The starting design is a nanobody of 125 residues that lies against a YlxR family protein from Actinomycetota, with its CDR3 loop along one of the target's strands and its CDR2 loop beside the C-terminal end. The structures described here are models, and each outcome reflects a prediction about the interface rather than a measured affinity.

Target sequence: MGPERTCIGCRRRTPQAELARISWSDPDGGGQGGLVVGRGGVGRGAWLHPDVGCAEALRPGALARALRRPLTDGQVAALLTAWPPR

Starting nanobody: QVQLVESGGGSVQAGGSLRLSCAASGYIDSGYTLGWFRQAPGKEREGVAALYVRRSITYYADSVKGRFTVSLDNAKNTVYLQMNSLKPEDTALYYCAATRSLILSVGGQEYYDYWGQGTQVTVSA

Residues are numbered sequentially along each chain, without an antibody numbering scheme. In CDR3, Leu102 and Leu104 form backbone hydrogen bonds with target Val37 and Leu35, respectively, and their side chains reach the target helix that carries Ala78, Leu79 and Ala82. Binder Ile103 and Tyr111 rest on target Val36. In CDR2, Tyr52 and Ile57 lie against target Ala82, while Arg54 and Arg55 donate hydrogen bonds to the nearby target backbone. Binder Arg100 and Glu110 sit near target residues of like charge, Arg86 and Asp28 respectively.

## Variant 1: position 107

Changing glycine 107 to isoleucine in CDR3 makes the modelled interface deteriorate sharply. The glycine only grazes target Asp28 and Gln32, yet the variant cannot be placed on the target with confidence. The binder loop may need either the small size of glycine or its backbone freedom here. The starting design remains the running best.

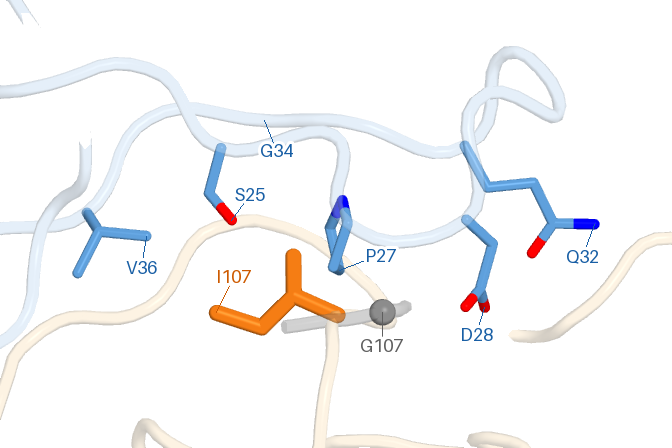
Glycine 107 to isoleucine is shown near target Asp28 and Gln32, with the old side chain in gray, the new one in orange and target residues in blue. In every panel, a dashed line is a polar contact in that particular model; the text counts only contacts that most of the models share.

## Variant 2: position 100

The substitution of arginine 100 to glutamine, also in CDR3, is computed to be favorable. The arginine holds its positive charge close to target Arg86, whereas the neutral glutamine makes only faint contact with it. The gain probably comes from relieving repulsion. This variant becomes the running best.

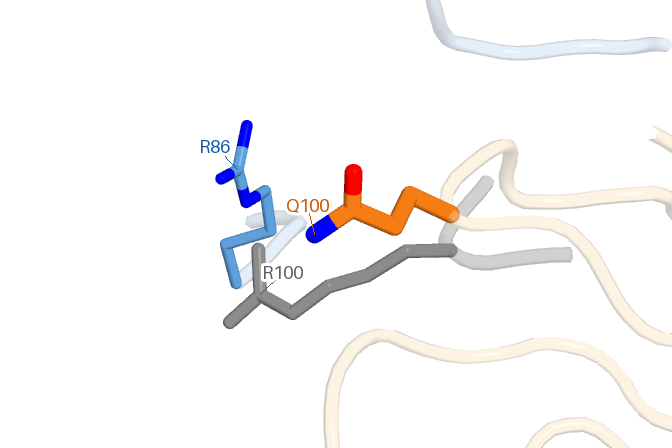
Arginine 100 to glutamine is shown beside target Arg86.

## Variant 3: position 105

With serine 105 to phenylalanine, computed binding is essentially unchanged. The serine skims target Gln32, Gly33 and Gly34, while the ring lies against target Ser25, Gly33, Gly34 and Leu35. Binder Ile57 also gains contact with target Thr81, but binder Arg55 loses its hydrogen bond to that residue and framework Glu46 leaves target Gly29. These changes may cancel, and the serine stays.

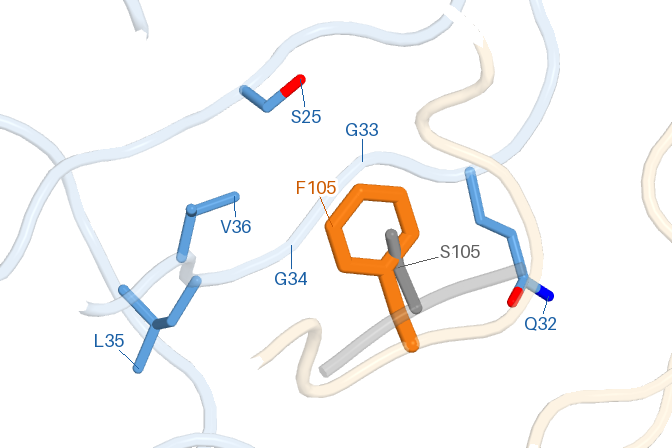
Serine 105 to phenylalanine is shown with target Ser25 and the stretch from Gln32 to Val36.

## Variant 4: positions 107 and 113

Pairing glycine 107 to isoleucine with aspartate 113 to glutamate sends computed binding far down. The isoleucine is modelled against target Ser25, Gly33 and Gly34, where glycine only brushed target Asp28. Binder Asp113 forms a salt bridge with target Arg39, but the longer glutamate finds no stable partner. The lost bridge may contribute, although the isoleucine was already damaging alone in the starting design. Neither substitution is kept.

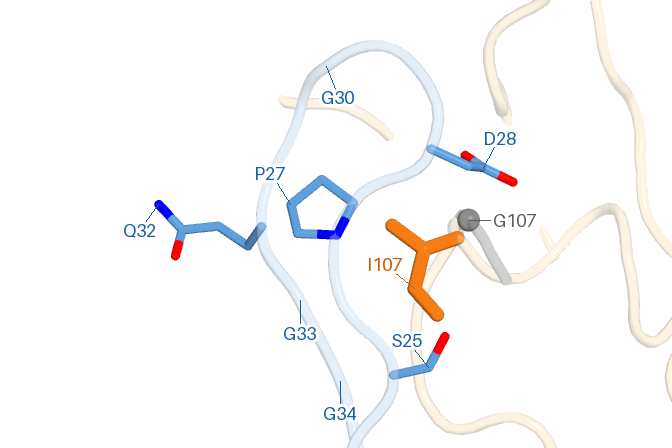
Glycine 107 to isoleucine is shown among target Ser25, Asp28, Gly33 and Gly34.

## Variant 5: positions 104 and 105

Leucine 104 to valine together with serine 105 to arginine is computed to be strongly unfavorable. In the running best, Leu104 pairs with the backbone of target Leu35 and nestles against the Leu35 and Leu79 side chains, while Ser105 makes little contact. The variant has no reliable bound arrangement. Shortening a hydrophobic anchor and adding a long charged neighbor could each disturb the pairing, but their effects cannot be separated here.

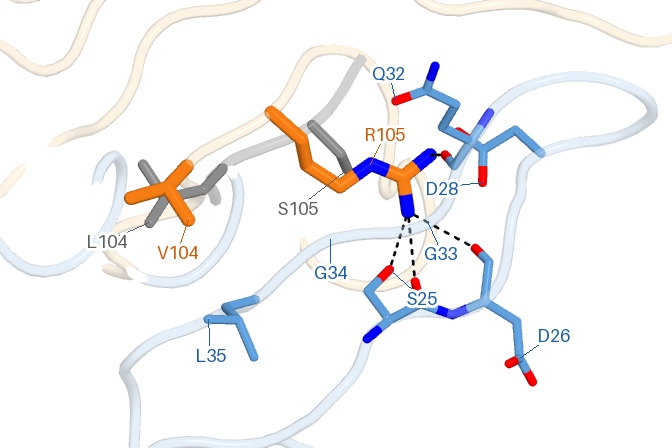
Leucine 104 to valine and serine 105 to arginine are shown near target Ser25, Asp28, Gly34 and Leu35.

## Variant 6: position 102

The modelled interface deteriorates severely on changing leucine 102 to aspartate. The leucine hydrogen-bonds to the backbone of target Val37 and lays its side chain against Val37 and Ala82 of the target. With aspartate, the prediction settles on no convincing complex. A carboxylate in this nonpolar site would probably give up water without finding a compensating partner, and the leucine is retained.

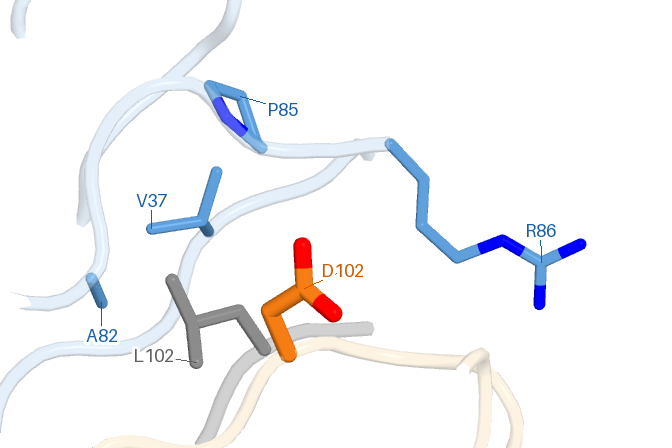
Leucine 102 to aspartate is shown with target Val37, Ala82, Pro85 and Arg86.

## Variant 7: position 106

Valine 106 to isoleucine lowers computed binding by a wide margin. The valine lightly touches target Gly31 and Gln32, and the isoleucine only the latter. Binder Ser105 settles against target Gly34, while binder Gln109 loses a backbone hydrogen bond to target Asp28. The loop may have shifted, but these small changes do not account for so large an effect. The valine remains.

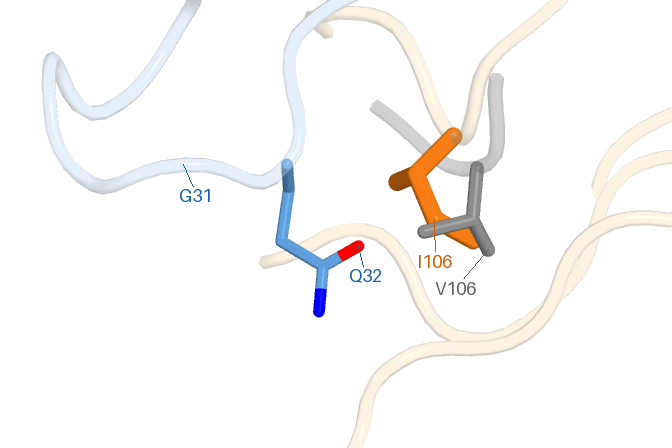
Valine 106 to isoleucine is shown next to target Gly31 and Gln32.

## Variant 8: position 52

In CDR2, tyrosine 52 to phenylalanine is computed to be unfavorable. Both rings rest on target Ala82, so the contacts offer no explanation. Since the residues differ only by a hydroxyl, that group presumably contributes something, perhaps by suiting the polar backbone of the target's nearby tail. The running best keeps its tyrosine.

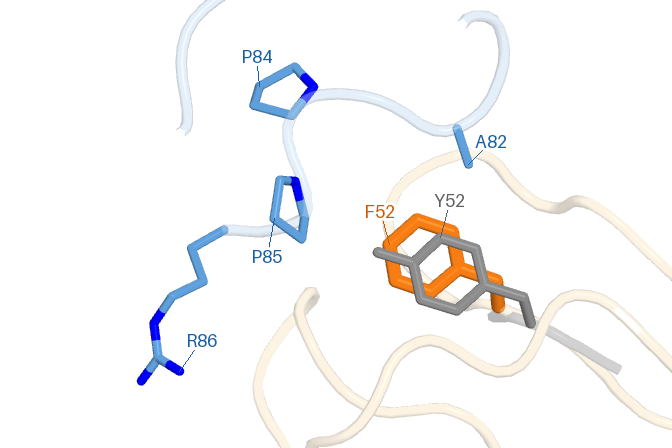
Tyrosine 52 to phenylalanine is shown with target Ala82, Pro84, Pro85 and Arg86.

## Variant 9: positions 102 and 103

When leucine 102 to proline is combined with isoleucine 103 to valine, the modelled interface deteriorates. The proline preserves the leucine's contacts, including backbone bonding to target Val37, and adds target Pro85. The valine, like the isoleucine, rests on target Val36. Among other rearrangements, binder Arg55 loses its hydrogen bonds to the backbone of target Thr81 and Trp83. That loss or the smaller side chains may be responsible, and the pair is not carried forward.

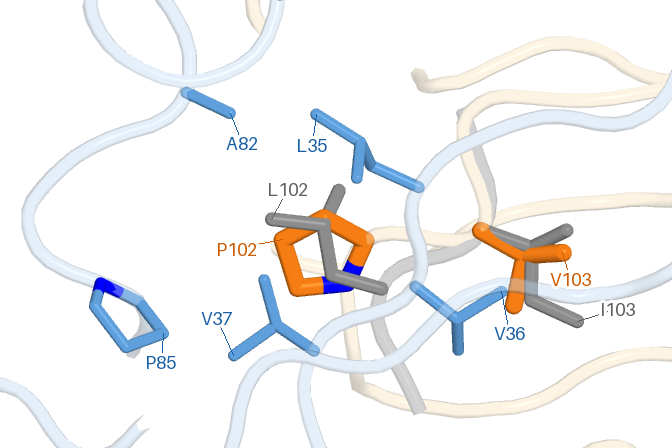
Leucine 102 to proline and isoleucine 103 to valine are shown against target Val36, Val37, Ala82 and Pro85.

## Variant 10: position 102

Computed binding goes down steeply with leucine 102 to phenylalanine. The ring keeps the contacts with target Val37 and Ala82 and reaches target Pro85, and the backbone hydrogen bond survives. Only the contact between binder Glu46 and target Gly29 disappears, which hardly explains the drop. The site may depend on the shape of leucine as well as its hydrophobicity, and the running best is unchanged.

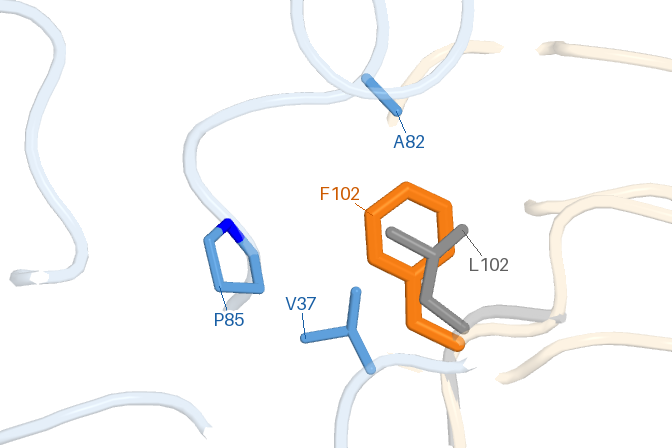
Leucine 102 to phenylalanine is shown between target Val37, Ala82 and Pro85.

## Variant 11: position 102

Leucine 102 to glutamate is computed to be highly unfavorable. The leucine's fit against target Val37 and Ala82 gives way to a complex too uncertain to interpret. Glutamate reaches further than aspartate but evidently offers no rescue, even with target Arg86 nearby. Both results suggest that the site excludes negative charge, and leucine stays.

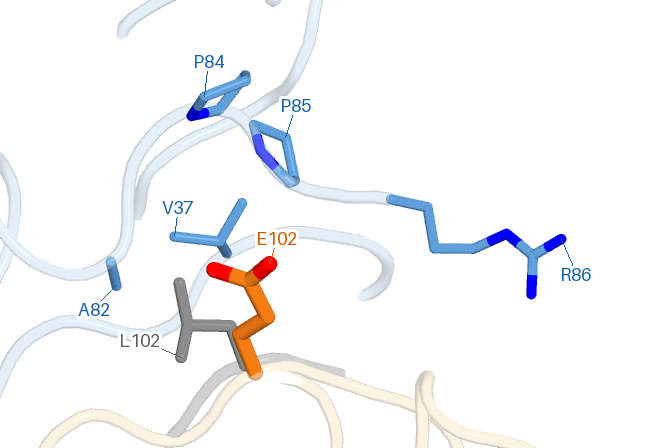
Leucine 102 to glutamate is shown near target Val37, Ala82 and Arg86.

## Variant 12: positions 52 and 54

Two CDR2 substitutions, tyrosine 52 to aspartate and arginine 54 to isoleucine, together bring computed binding down. The aspartate gives up the tyrosine's contact with target Ala82. The isoleucine still lies against target Arg86 but cannot make the arginine's hydrogen bond to the backbone of target Pro84. Binder Arg55 also loses its bonds to target Thr81 and Trp83, and binder Ile57 leaves target Ala82. A new hydrogen bond from binder Tyr111 to target Ser23 apparently fails to offset this loosening of CDR2, and both substitutions are dropped.

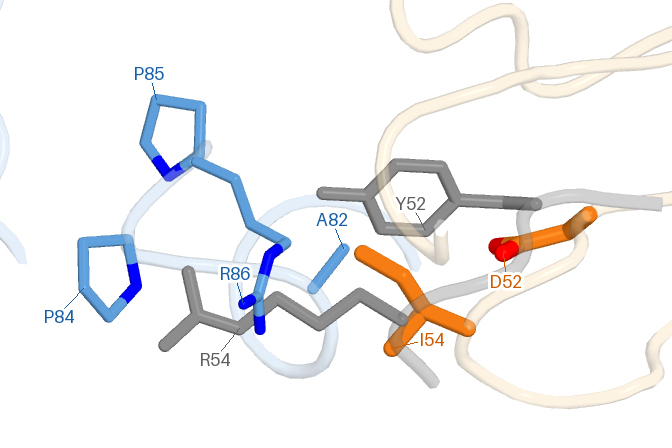
Tyrosine 52 to aspartate and arginine 54 to isoleucine are shown with target Ala82, Pro84 and Arg86.

## Variant 13: position 104

On its own, leucine 104 to valine makes the modelled interface deteriorate. The valine retains the backbone bond to target Leu35, touches target Leu35 and Leu79, and adds target Ala78. Peripheral contacts shift both ways, with the losses including hydrogen bonds from binder Arg55 to target Thr81 and from binder Gly108 to target Asp28. The shorter side chain may fill the space between strand and helix less well, and it is not adopted. The decline is milder than in variant 5, suggesting that binder Arg105 added to the damage there.

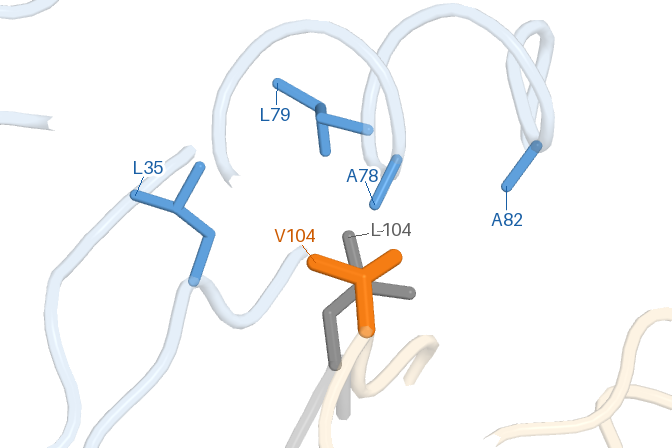
Leucine 104 to valine is shown against target Leu35, Ala78, Leu79 and Ala82.

## Variant 14: position 54

The substitution of arginine 54 to valine is computed to be unfavorable. Contact with target Arg86 persists, but the hydrogen bond to the backbone of target Pro84 is gone. Binder Arg55 switches its backbone partners from target Thr81 and Trp83 to Ala82 and Pro84. As with isoleucine, a compact branched side chain may cover too little of the target's tail to repay the lost bond. The running best stands.

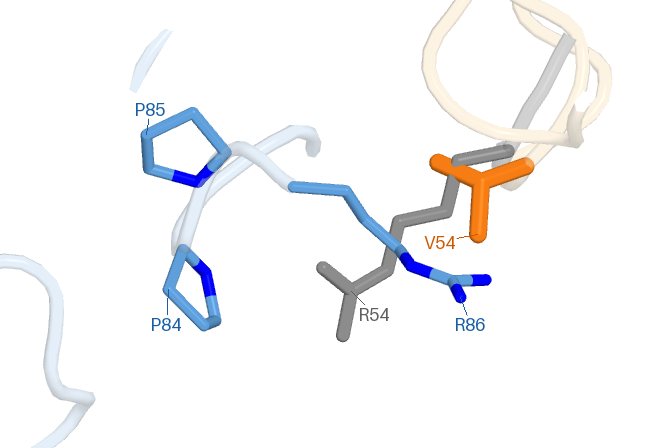
Arginine 54 to valine is shown beside target Pro84, Pro85 and Arg86.

## Variant 15: positions 107 and 111

A large fall in computed binding follows glycine 107 to leucine with tyrosine 111 to asparagine. The glycine has only slight contact with target Asp28, but the tyrosine spreads across target Ser25, Val36, Gly40 and Gly41. No dependable placement emerges for the variant. It both removes a broad aromatic contact and adds bulk where isoleucine was poorly tolerated, so either change could be responsible. Neither is retained.

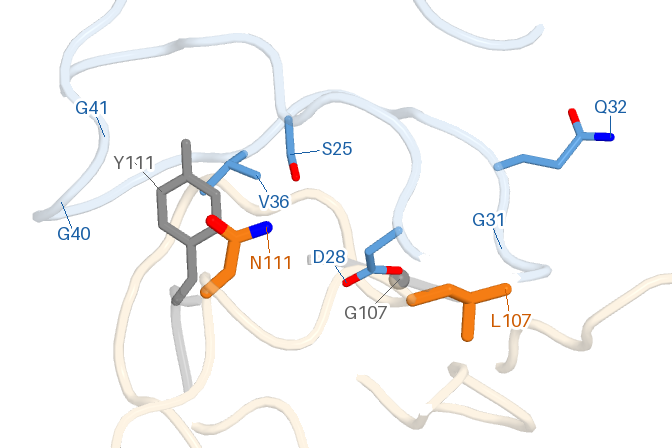
Glycine 107 to leucine and tyrosine 111 to asparagine are shown with the variant laid onto the earlier design's pose, near target Ser25, Asp28, Val36 and Gly41.

## Variant 16: position 101

With serine 101 to phenylalanine in CDR3, the modelled interface improves. The serine makes a hydrogen bond to the backbone of target Arg39, which the ring exchanges for contact across target Val36, Gly38, Arg39 and Gly40. Glycines leave the backbone exposed, plausibly providing a flat surface for an aromatic side chain. Binder Ile57 gains contact with target Thr81, while binder Arg55 loses its bond to that residue and binder Glu46 leaves target Gly29. The variant becomes the running best, with Phe101 joining Gln100.

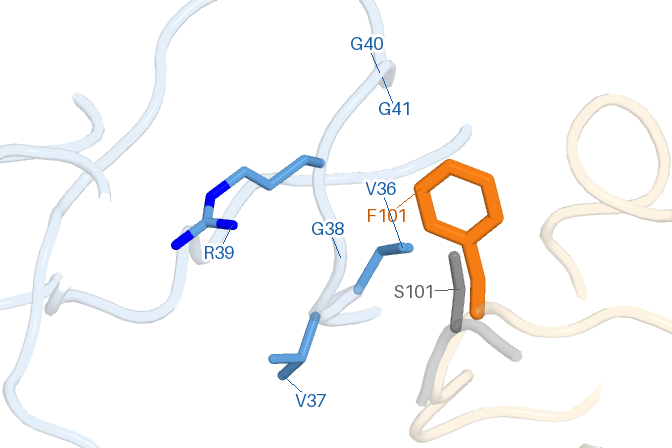
Serine 101 to phenylalanine is shown along the target stretch from Val36 to Gly41.

## Variant 17: position 107

Changing glycine 107 to phenylalanine is computed to be very unfavorable. In the running best, the glycine now forms a backbone hydrogen bond with target Gln32, whereas the variant yields no trustworthy complex. Isoleucine, leucine and phenylalanine have all accompanied large losses here, consistent with a loop that depends on glycine's size or flexibility. The glycine is kept.

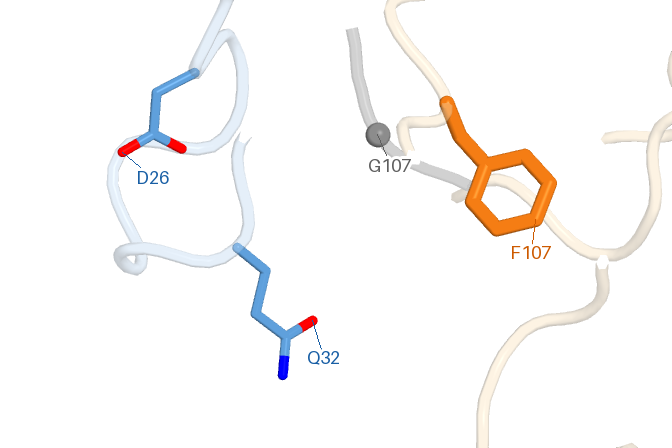
Glycine 107 to phenylalanine is shown near target Asp26 and Gln32.

## Variant 18: position 104

Computed binding goes down with leucine 104 to methionine. Like valine, methionine preserves the backbone pairing with target Leu35 and the contacts with target Leu35 and Leu79, and adds target Ala78. Binder Glu46 regains target Gly29, but binder Leu102 loses target Ala82 and binder Tyr111 loses target Gly41. Since both a shorter and a more flexible side chain fall short, leucine probably seats CDR3 better, and it remains in place.

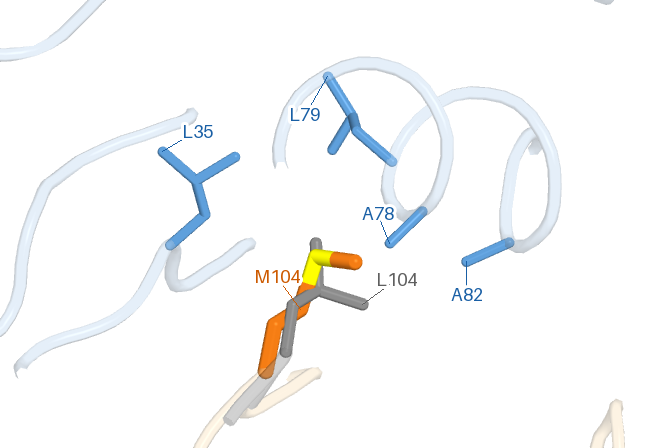
Leucine 104 to methionine is shown against target Leu35, Ala78, Leu79 and Ala82.

## Variant 19: positions 54 and 59

Arginine 54 to tyrosine together with tyrosine 59 to phenylalanine, both in CDR2, raises computed binding. Binder Tyr54 gives up the arginine's hydrogen bonds to the backbone of target Pro84 and Arg86 but stays against Arg86. It removes a like charge, as valine and isoleucine did, while also offering a broad ring that suits an arginine side chain. Binder Phe59 rests on target Ala78, which the tyrosine only grazed. Binder Ser30 in CDR1 gains a hydrogen bond to target Arg86, and binder Leu102 loses contact with target Ala82. Neither substitution is tested alone, so the credit belongs to the pair, which enters the running best.

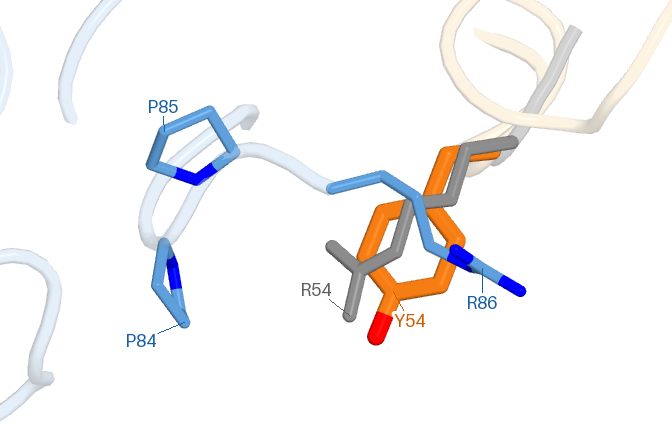
Arginine 54 to tyrosine is shown beside target Pro84, Pro85 and Arg86.

## The final design

The best design overall is variant 19, which differs from the start by Tyr54, Phe59, Gln100 and Phe101. Its interface is predicted with confidence, and its computed binding is far above that of the starting design.

Final nanobody: QVQLVESGGGSVQAGGSLRLSCAASGYIDSGYTLGWFRQAPGKEREGVAALYVYRSITFYADSVKGRFTVSLDNAKNTVYLQMNSLKPEDTALYYCAATQFLILSVGGQEYYDYWGQGTQVTVSA

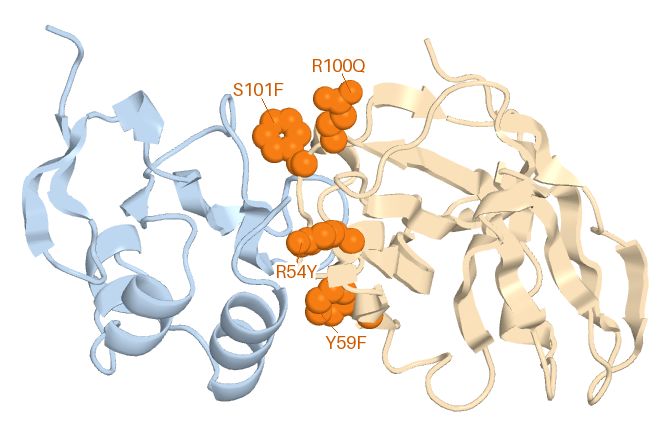
The whole final complex is shown with the target in pale blue, the binder in pale orange and the side chains that differ from the start as orange spheres.

## What the target asks of a binder

The predictions favor a CDR3 that pairs its backbone with target Leu35 and Val37, with leucines at binder positions 102 and 104. Acidic residues and phenylalanine fare very badly at 102, and neither valine nor methionine matches leucine at 104. Alongside this core, the models place Ile103 on target Val36 and favor an aromatic ring at 101 over the target's glycine-rich loop. Binder Tyr111 covers the adjoining surface, although its contribution is never isolated.

Near target Arg86, the predictions favor neutral glutamine over arginine at binder position 100. In CDR2 they favor tyrosine at 52 and, as a pair, tyrosine at 54 with phenylalanine at 59, which meet target Arg86 and Ala78 respectively. Small branched side chains at 54 do not serve as well.

The models also argue against bulk at binder Gly107 and against enlarging Val106 to isoleucine, despite the sparse contacts of both residues. Phenylalanine at 105 adds contacts without a computed benefit, so touching more of this target is not sufficient to improve a design.